Exploring a minibinder for YbeY, edit by edit

The target is endoribonuclease YbeY from Actinomycetota: MTLTCENETSYQIDLEALKAQAEFLFTALQLHADTELSITLVSSADMEELHLEWMQEPGATDILSFPMDELRPSSDPQPGILGDIAICPEFVEADPDRAGMAMTQRMEFLLVHGMLHLIGYDHATEDEYDAMFAFQDELLQQWQGARSAVGGARD

The starting design is a 64-residue minibinder: RYRYVPLFLLARRADDPRNVYPVRVDTPLGREILLVAPPGPGYALVTYLQDGELRRKLPRIYDR

Folding the sequences together gives this model.
């Protein structure tokens, strides 16, 4: 598995947990184990530059997803480049509508969301929104159950 | 020899020649990325070599 997860910010984010979640999702999404993916946590300033450069939109955003090979789930997957995910933790933390949701949970949501984009899911229509978020919720529940049974548990 | 690199972030960090990012990145799949450019909002133009053949892609970028 060729997976890079880096934090270019001063935010304290558990990169090993994000990496473990991405590895879980490769299996759940029937992607090849040698699939290439980068996940990078970027500053608001860097996200503003990315947002303007690639979307021609001012200001930061929470996540940008850059697909490469347009990979899809397959019973016989081939290795390829899934793409890049950039997340801005400062923007995510400042979201006023997420009170009561821990930063860890917000990051888990965004990673599932970004990876579904990289395999072609979108939410431009109501039907796309419903399908994508239903699948996203299912995957997130599976991941949360898996990580609670193994790591991070107390006596 | 092969290592994963974040293609669009590497292109961003190459000394910016105004919407063209000449990169040379070997991937584990034997792909050599030559050029990444933002041809218009929400898309990337990627030029690369795969097994000695020049290829181009225009992947869509997702915001949020």
């Amino acid at each position: 598995m060729t997976l890079t997860c880096e934090n270019e910010t001063s935010y304290q984010i558990d990169l090993e947990a994000l990496k473990a979640q991405a590895e879980f999702l490769f299996t759940a999404l029937q992607l090849h184990a040698d699939t290439e993916l980068s996940i990078t946590l970027v500053s608001s300033a860097d996200m503003e530059e990315l947002h303007l450069e690639w979307m021609q939109e001012p200001g930061a955003t929470d996540i940008l997803s850059f697909p490469m090979d347009e990979l899809r789930p397959s019973s016989d997957p081939q290795p390829g480049i899934l793409g890049d995910i950039a997340i801005c933790p400062e923007f995510v933390e400042a979201d006023p509508d997420r009170a009561g949701m821990a930063m860890t949970q917000r990051m888990e949501f965004l990673l599932v969301h970004g990876m579904l984009h990289l395999i072609g899911y979108d939410h431009a229509t109501e039907d796309e929104y419903d399908a994508m978020f239903a699948f996203q919720d299912e995957l997130l529940q599976q991941w949360q159950g898996a990580r609670s049974a193994v790591g991070g548990a107390r006596d | 020899r092969y290592r994963y690199v974040p293609l669009f972030l590497l292109a961003r960090r190459a000394d910016d020649p105004r919407n063209v990012y000449p990169v040379r990145v070997d991937t584990p799949l034997g792909r050599e990325i030559l050029l990444v450019a933002p041809p218009g909002p929400g898309y990337a133009l990627v030029t690369y070599l795969q097994d000695g053949e020049l290829r181009r892609k225009l992947p869509r970028i997702y915001d949020r």

The site on the target includes a helix bearing E49, L50, E53 and W54, strands carrying E36, F66 and D84, and a histidine cluster at H113, H117 and H123. Every structure and binding outcome here is a computational prediction, not a measurement. All edits are to the binder, and each mutant is compared with the parent sequence, the best design up to that point.

Problem: What does Y4R do?

Solution: Predicted binding is about the same, so the edit is dropped. Binder Y4 lies against target T2, E36, L37 and S38 and hydrogen-bonds to target D84. Arginine only grazes target T2 and T4, suggesting that the ring's contacts are dispensable.

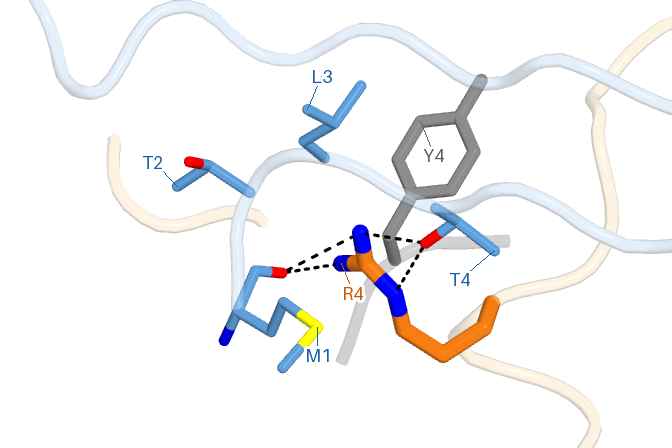
Y4R near target T2 and T4, with the old binder overlaid on the new pose, the old side chain gray, the new orange and target residues blue. The close-ups each come from a single predicted structure, whose polar contacts are dashed; the text follows the consensus of the predictions, so the two can differ.

Problem: What about Y4A with I61T?

Solution: This mutant is predicted to bind far worse and cannot be placed reliably. In the parent sequence, binder I61 nestles against target W54, M55 and F66. Smaller, polar threonine may suit that greasy patch poorly, though the pairing leaves the cause open.

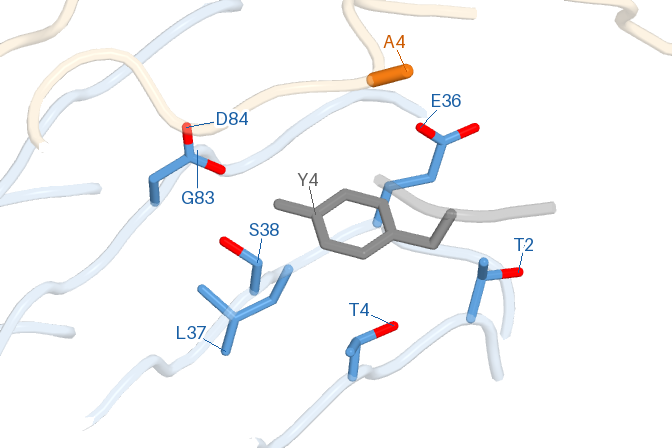
Y4A, overlaid on the earlier pose, near target E36, S38 and D84.

Problem: How does G42F fare?

Solution: It is predicted to bind far worse, with no dependable pose. Binder G42 sits in a loop, hydrogen-bonded backbone to backbone with target W54. That close approach probably needs glycine's small size or flexibility.

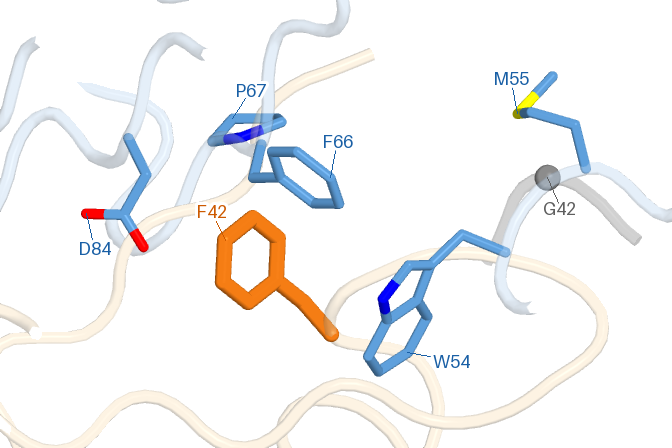
G42F, overlaid on the earlier pose, near target W54, M55 and F66.

Problem: Does G40E change anything?

Solution: Predicted binding holds level, and the parent sequence stays. Binder G40 only brushes target W54 and Q56, and glutamate likewise just skims the tryptophan, so this position seems peripheral.

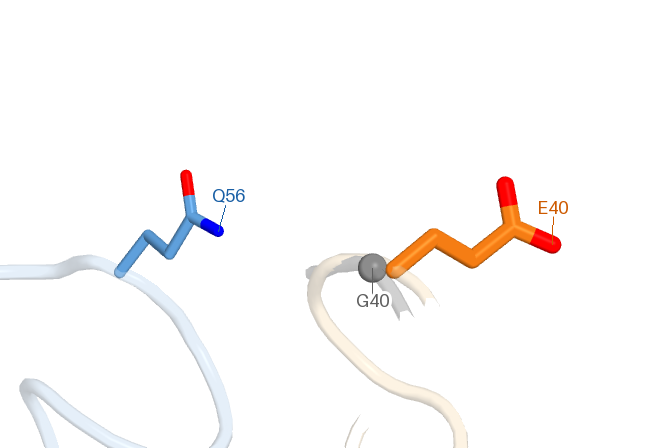
G40E beside target Q56.

Problem: What comes of P6G with L7M?

Solution: The pair is predicted to bind about as well and is not kept. Glycine gives up proline's packing against target S38. Methionine, in the binder's helix, preserves leucine's contact with target M68 and its backbone hydrogen bond to target D84.

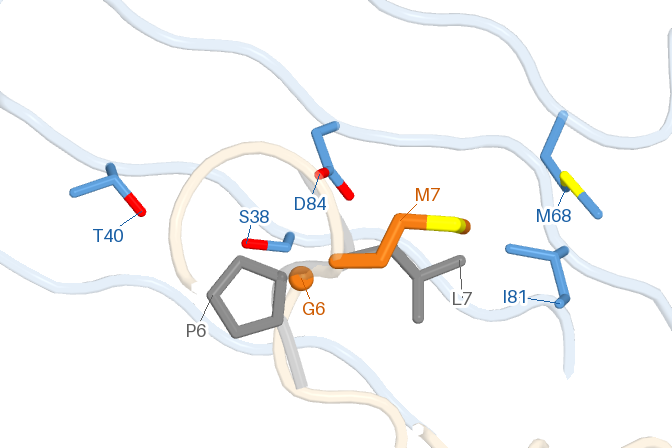
L7M and P6G with target S38, M68 and D84.

Problem: What happens with R12T, A44G and D63G?

Solution: Together they are predicted to bind far worse, leaving the binder's placement uncertain. The edits remove binder R12, which pairs with target E49, the methyl of binder A44 against target W54, and binder D63, which hydrogen-bonds to target H51 and T61. Any of these losses could matter.

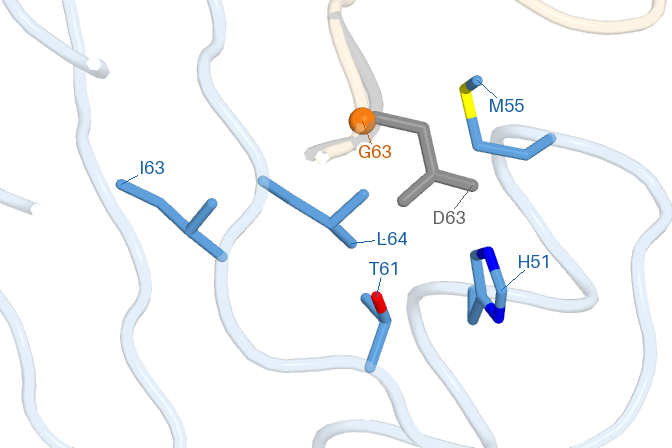
D63G with target H51, M55 and T61.

Problem: And A37V, P38A and T47Y?

Solution: Predicted binding is essentially unchanged, so none is retained. Binder A38 keeps proline's contact with target W54 but not with target E53. Binder position 37 still only grazes that tryptophan, and position 47 has no lasting target contact either way.

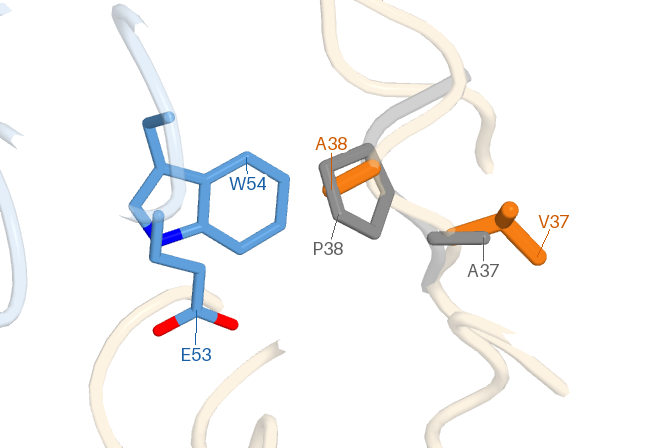
P38A and A37V beside target E53 and W54.

Problem: How do Y4I, L29Y and R60Y perform?

Solution: This mutant is predicted to bind far worse and has no trustworthy pose. In the parent sequence, binder L29 rests on target P79 and G80, and binder R60 forms a salt bridge with target D122. Extra bulk or lost charge could be responsible, but no edit is isolated.

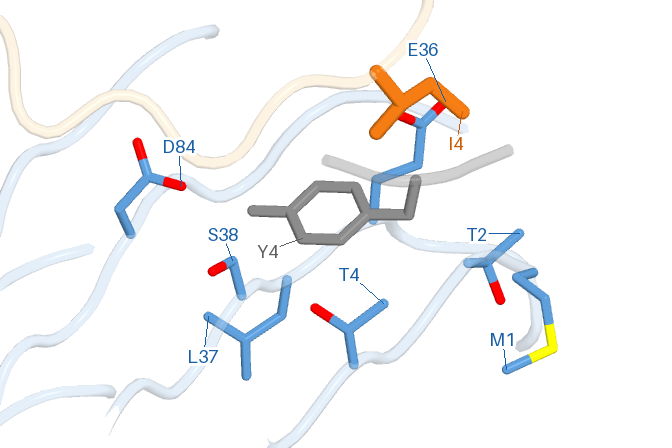
Y4I with target T2, E36 and S38.

Problem: What follows from Y4W, R13I and P41Q?

Solution: The design is predicted to bind far worse, with no clear docking position. It gives up binder R13, which pairs with target E8, and rigid binder P41, which touches target Q56, while enlarging the ring at binder position 4. The effects cannot be separated.

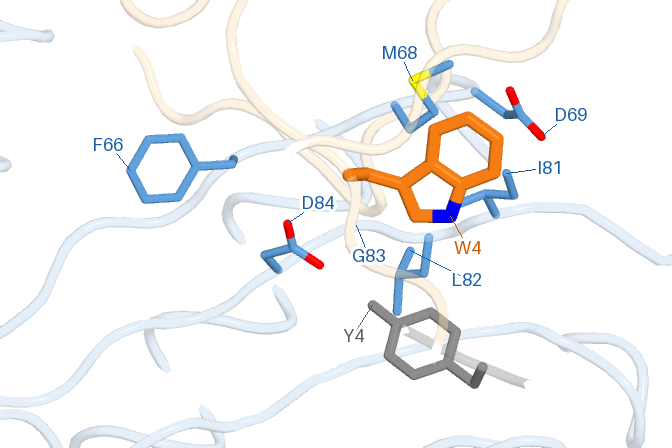
Y4W, overlaid on the earlier pose, near target M68, I81 and D84.

Problem: What do R3E, A37E and P39A do?

Solution: This mutant is predicted to bind better and becomes the parent sequence. The edited residues' contacts do not explain why: binder positions 3 and 39 have no steady partner, and position 37 still just brushes target W54. Elsewhere, binder L9 gains packing against target F66 and A86, and binder R12 pairs with target E8, so the effect may be indirect.

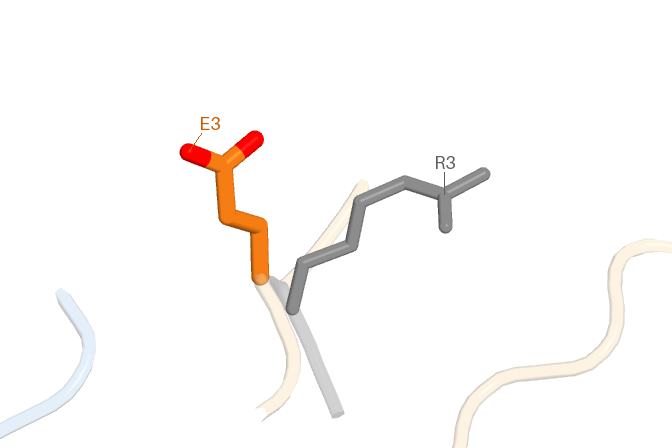
R3E, with no target residue near enough to draw.

Problem: What does the reversal E37A do?

Solution: Predicted binding barely moves, and the parent sequence keeps E37. Either residue only skims target W54, which suggests that the preceding gain owes more to R3E, P39A or both.

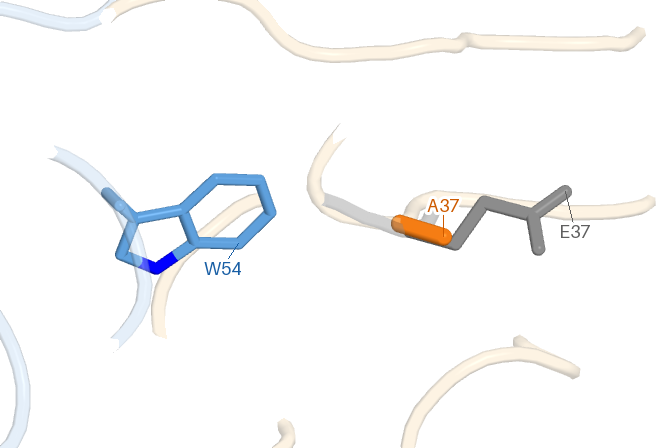
E37A beside target W54.

Problem: How does D63Y fare?

Solution: It is predicted to bind far worse. Binder D63 hydrogen-bonds to target H51 and T61 and fits against target M55 and L64. Tyrosine keeps only the methionine contact, and neighboring binder R64 loses its backbone bond to target I63. This spot appears to need a compact hydrogen-bond acceptor.

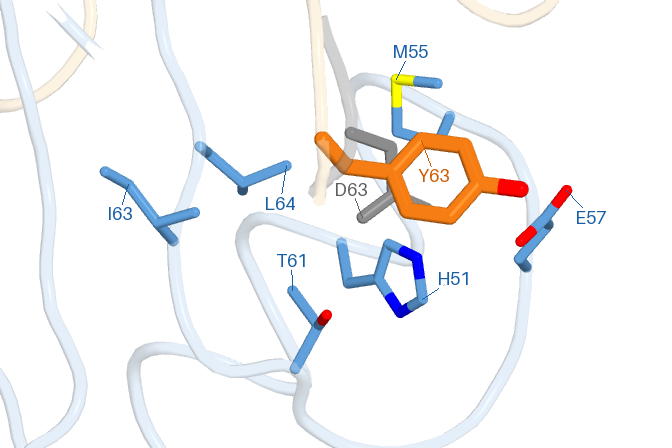
D63Y with target H51, M55, T61 and L64.

Problem: What about Y2F, Y4E and E37A together?

Solution: The mutant is predicted to bind much as before and is set aside. Phenylalanine lacks the hydroxyl of binder Y2, and the hydrogen bond to target E36 disappears. Binder E4 touches target M1 and T2 in place of tyrosine's broad footprint, while binder position 37 stays marginal. Once more, the ring at position 4 looks optional.

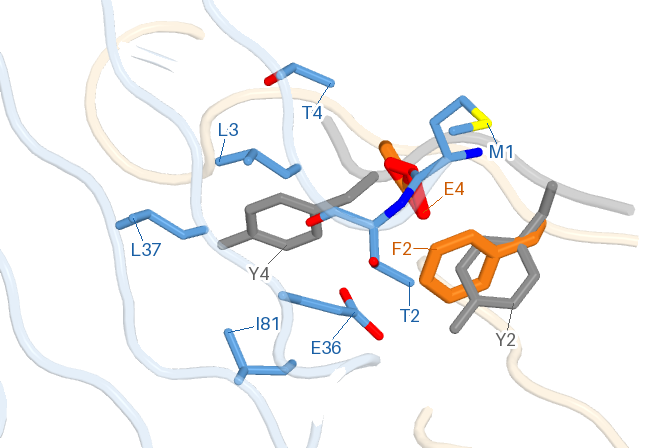
Y4E and Y2F with target M1, T2 and E36.

Problem: What is the effect of R12M with K57R?

Solution: The pair is predicted to bind better, and both edits carry forward. Binder M12 trades arginine's salt bridges to target E8 and D46 for wider packing along the target helix, at E49 and E53 as well as L50. Binder R57 swaps lysine's contact with target M68 for a salt bridge to target D69. Either exchange could help.

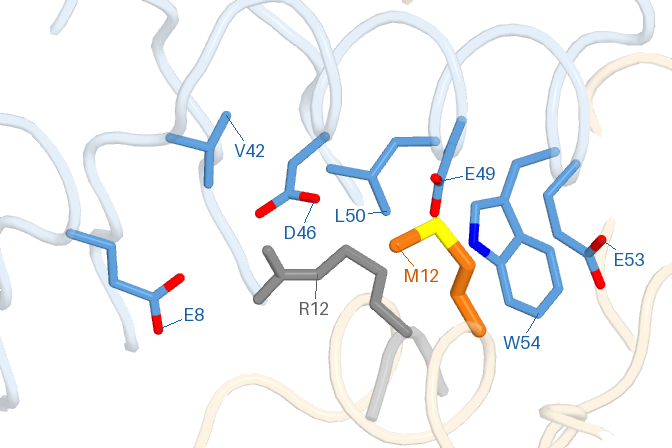
R12M with target E49, L50 and E53.

Problem: Does D15R make a difference?

Solution: The mutant is predicted to bind better and takes over as the parent sequence. Aspartate in this binder loop has no steady target contact, whereas arginine lies against target E53 and forms a salt bridge with it. A longer, positive side chain plausibly suits this acidic helix.

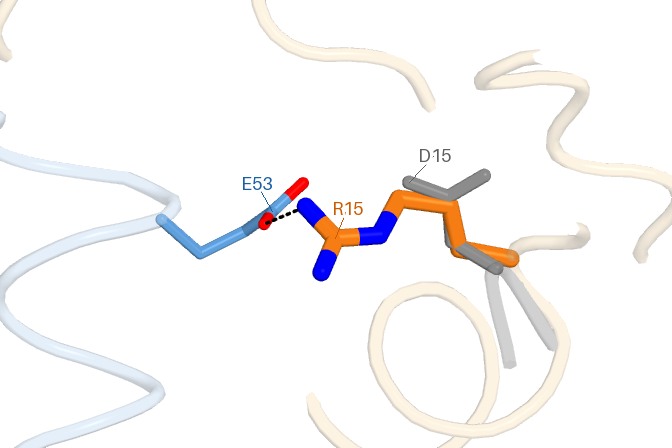
D15R beside target E53.

Problem: What does the reversal M12R do?

Solution: With arginine restored, the design is predicted to bind far worse. Binder R12 pairs with target D46 and still touches target L50, but loses methionine's packing on target E49 and E53. Backbone bonds from the binder's N-terminus to target M1 and T4 also vanish. Packing seems worth more here than a salt bridge, at least with binder R15 nearby.

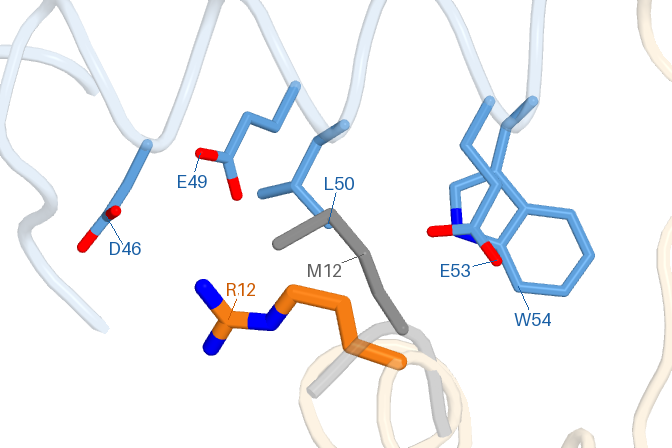
M12R with target D46, E49, L50 and E53.

Problem: How do F8L, G42L and D63A fare?

Solution: This combination is predicted to bind far worse. Binder L8 still reaches target F66 and D84 but loses phenylalanine's hold on target W54. Binder L42 lacks glycine's backbone bond to that tryptophan, and binder A63 drops the hydrogen bonds to target H51 and T61. Since single edits at binder positions 42 and 63 are already costly, the share due to F8L is unknown.

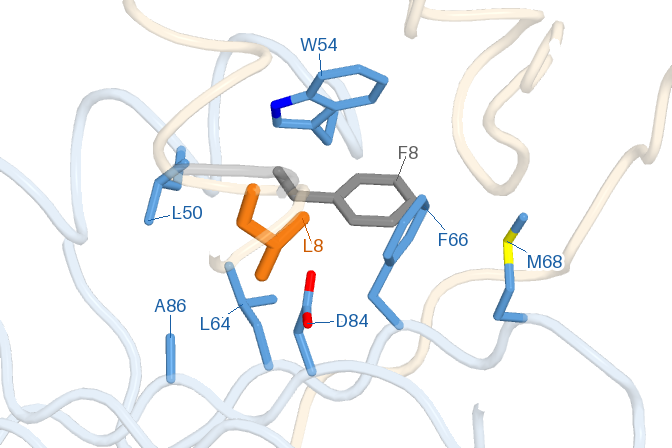
F8L with target L50, W54, F66 and D84.

The best design carries R3E, R12M, D15R, A37E, P39A and K57R. It has a confidently modelled interface and is predicted to bind far better than the start.

Its sequence is: RYEYVPLFLLAMRARDPRNVYPVRVDTPLGREILLVEPAGPGYALVTYLQDGELRRRLPRIYDR

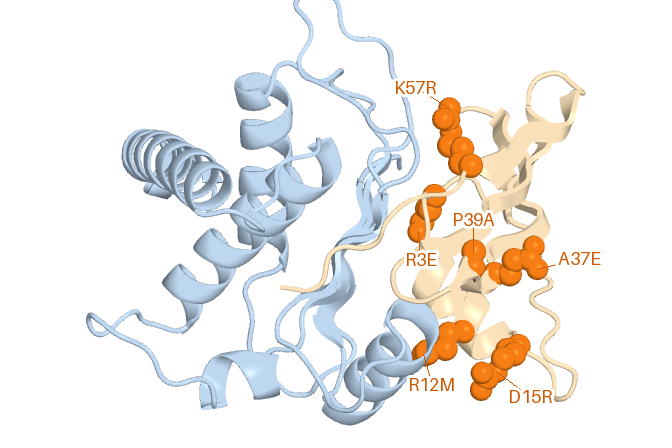
The final complex, with the target pale blue, the binder pale orange and side chains that differ from the start as orange spheres.

What does YbeY want from a binder? The predictions favor a hydrophobic methionine at binder position 12, lying along target E49, L50 and E53, and an arginine at position 15 to pair with target E53. They also favor keeping glycine at binder position 42, against the backbone of target W54, and aspartate at position 63 for target H51 and T61. Single edits support all four choices.

The favored designs also cover target W54 and F66 with hydrophobic binder F8 and I61, and meet target D69 and D122 with binder R57 and R60, though these positions change only in combined mutants. Binder positions 37 and 40 look forgiving, and position 4 accepts arginine or glutamate. The predictions argue against bulk at binder position 42, losing the hydrogen bonds at 63, and returning to arginine at 12 merely because the target surface is acidic.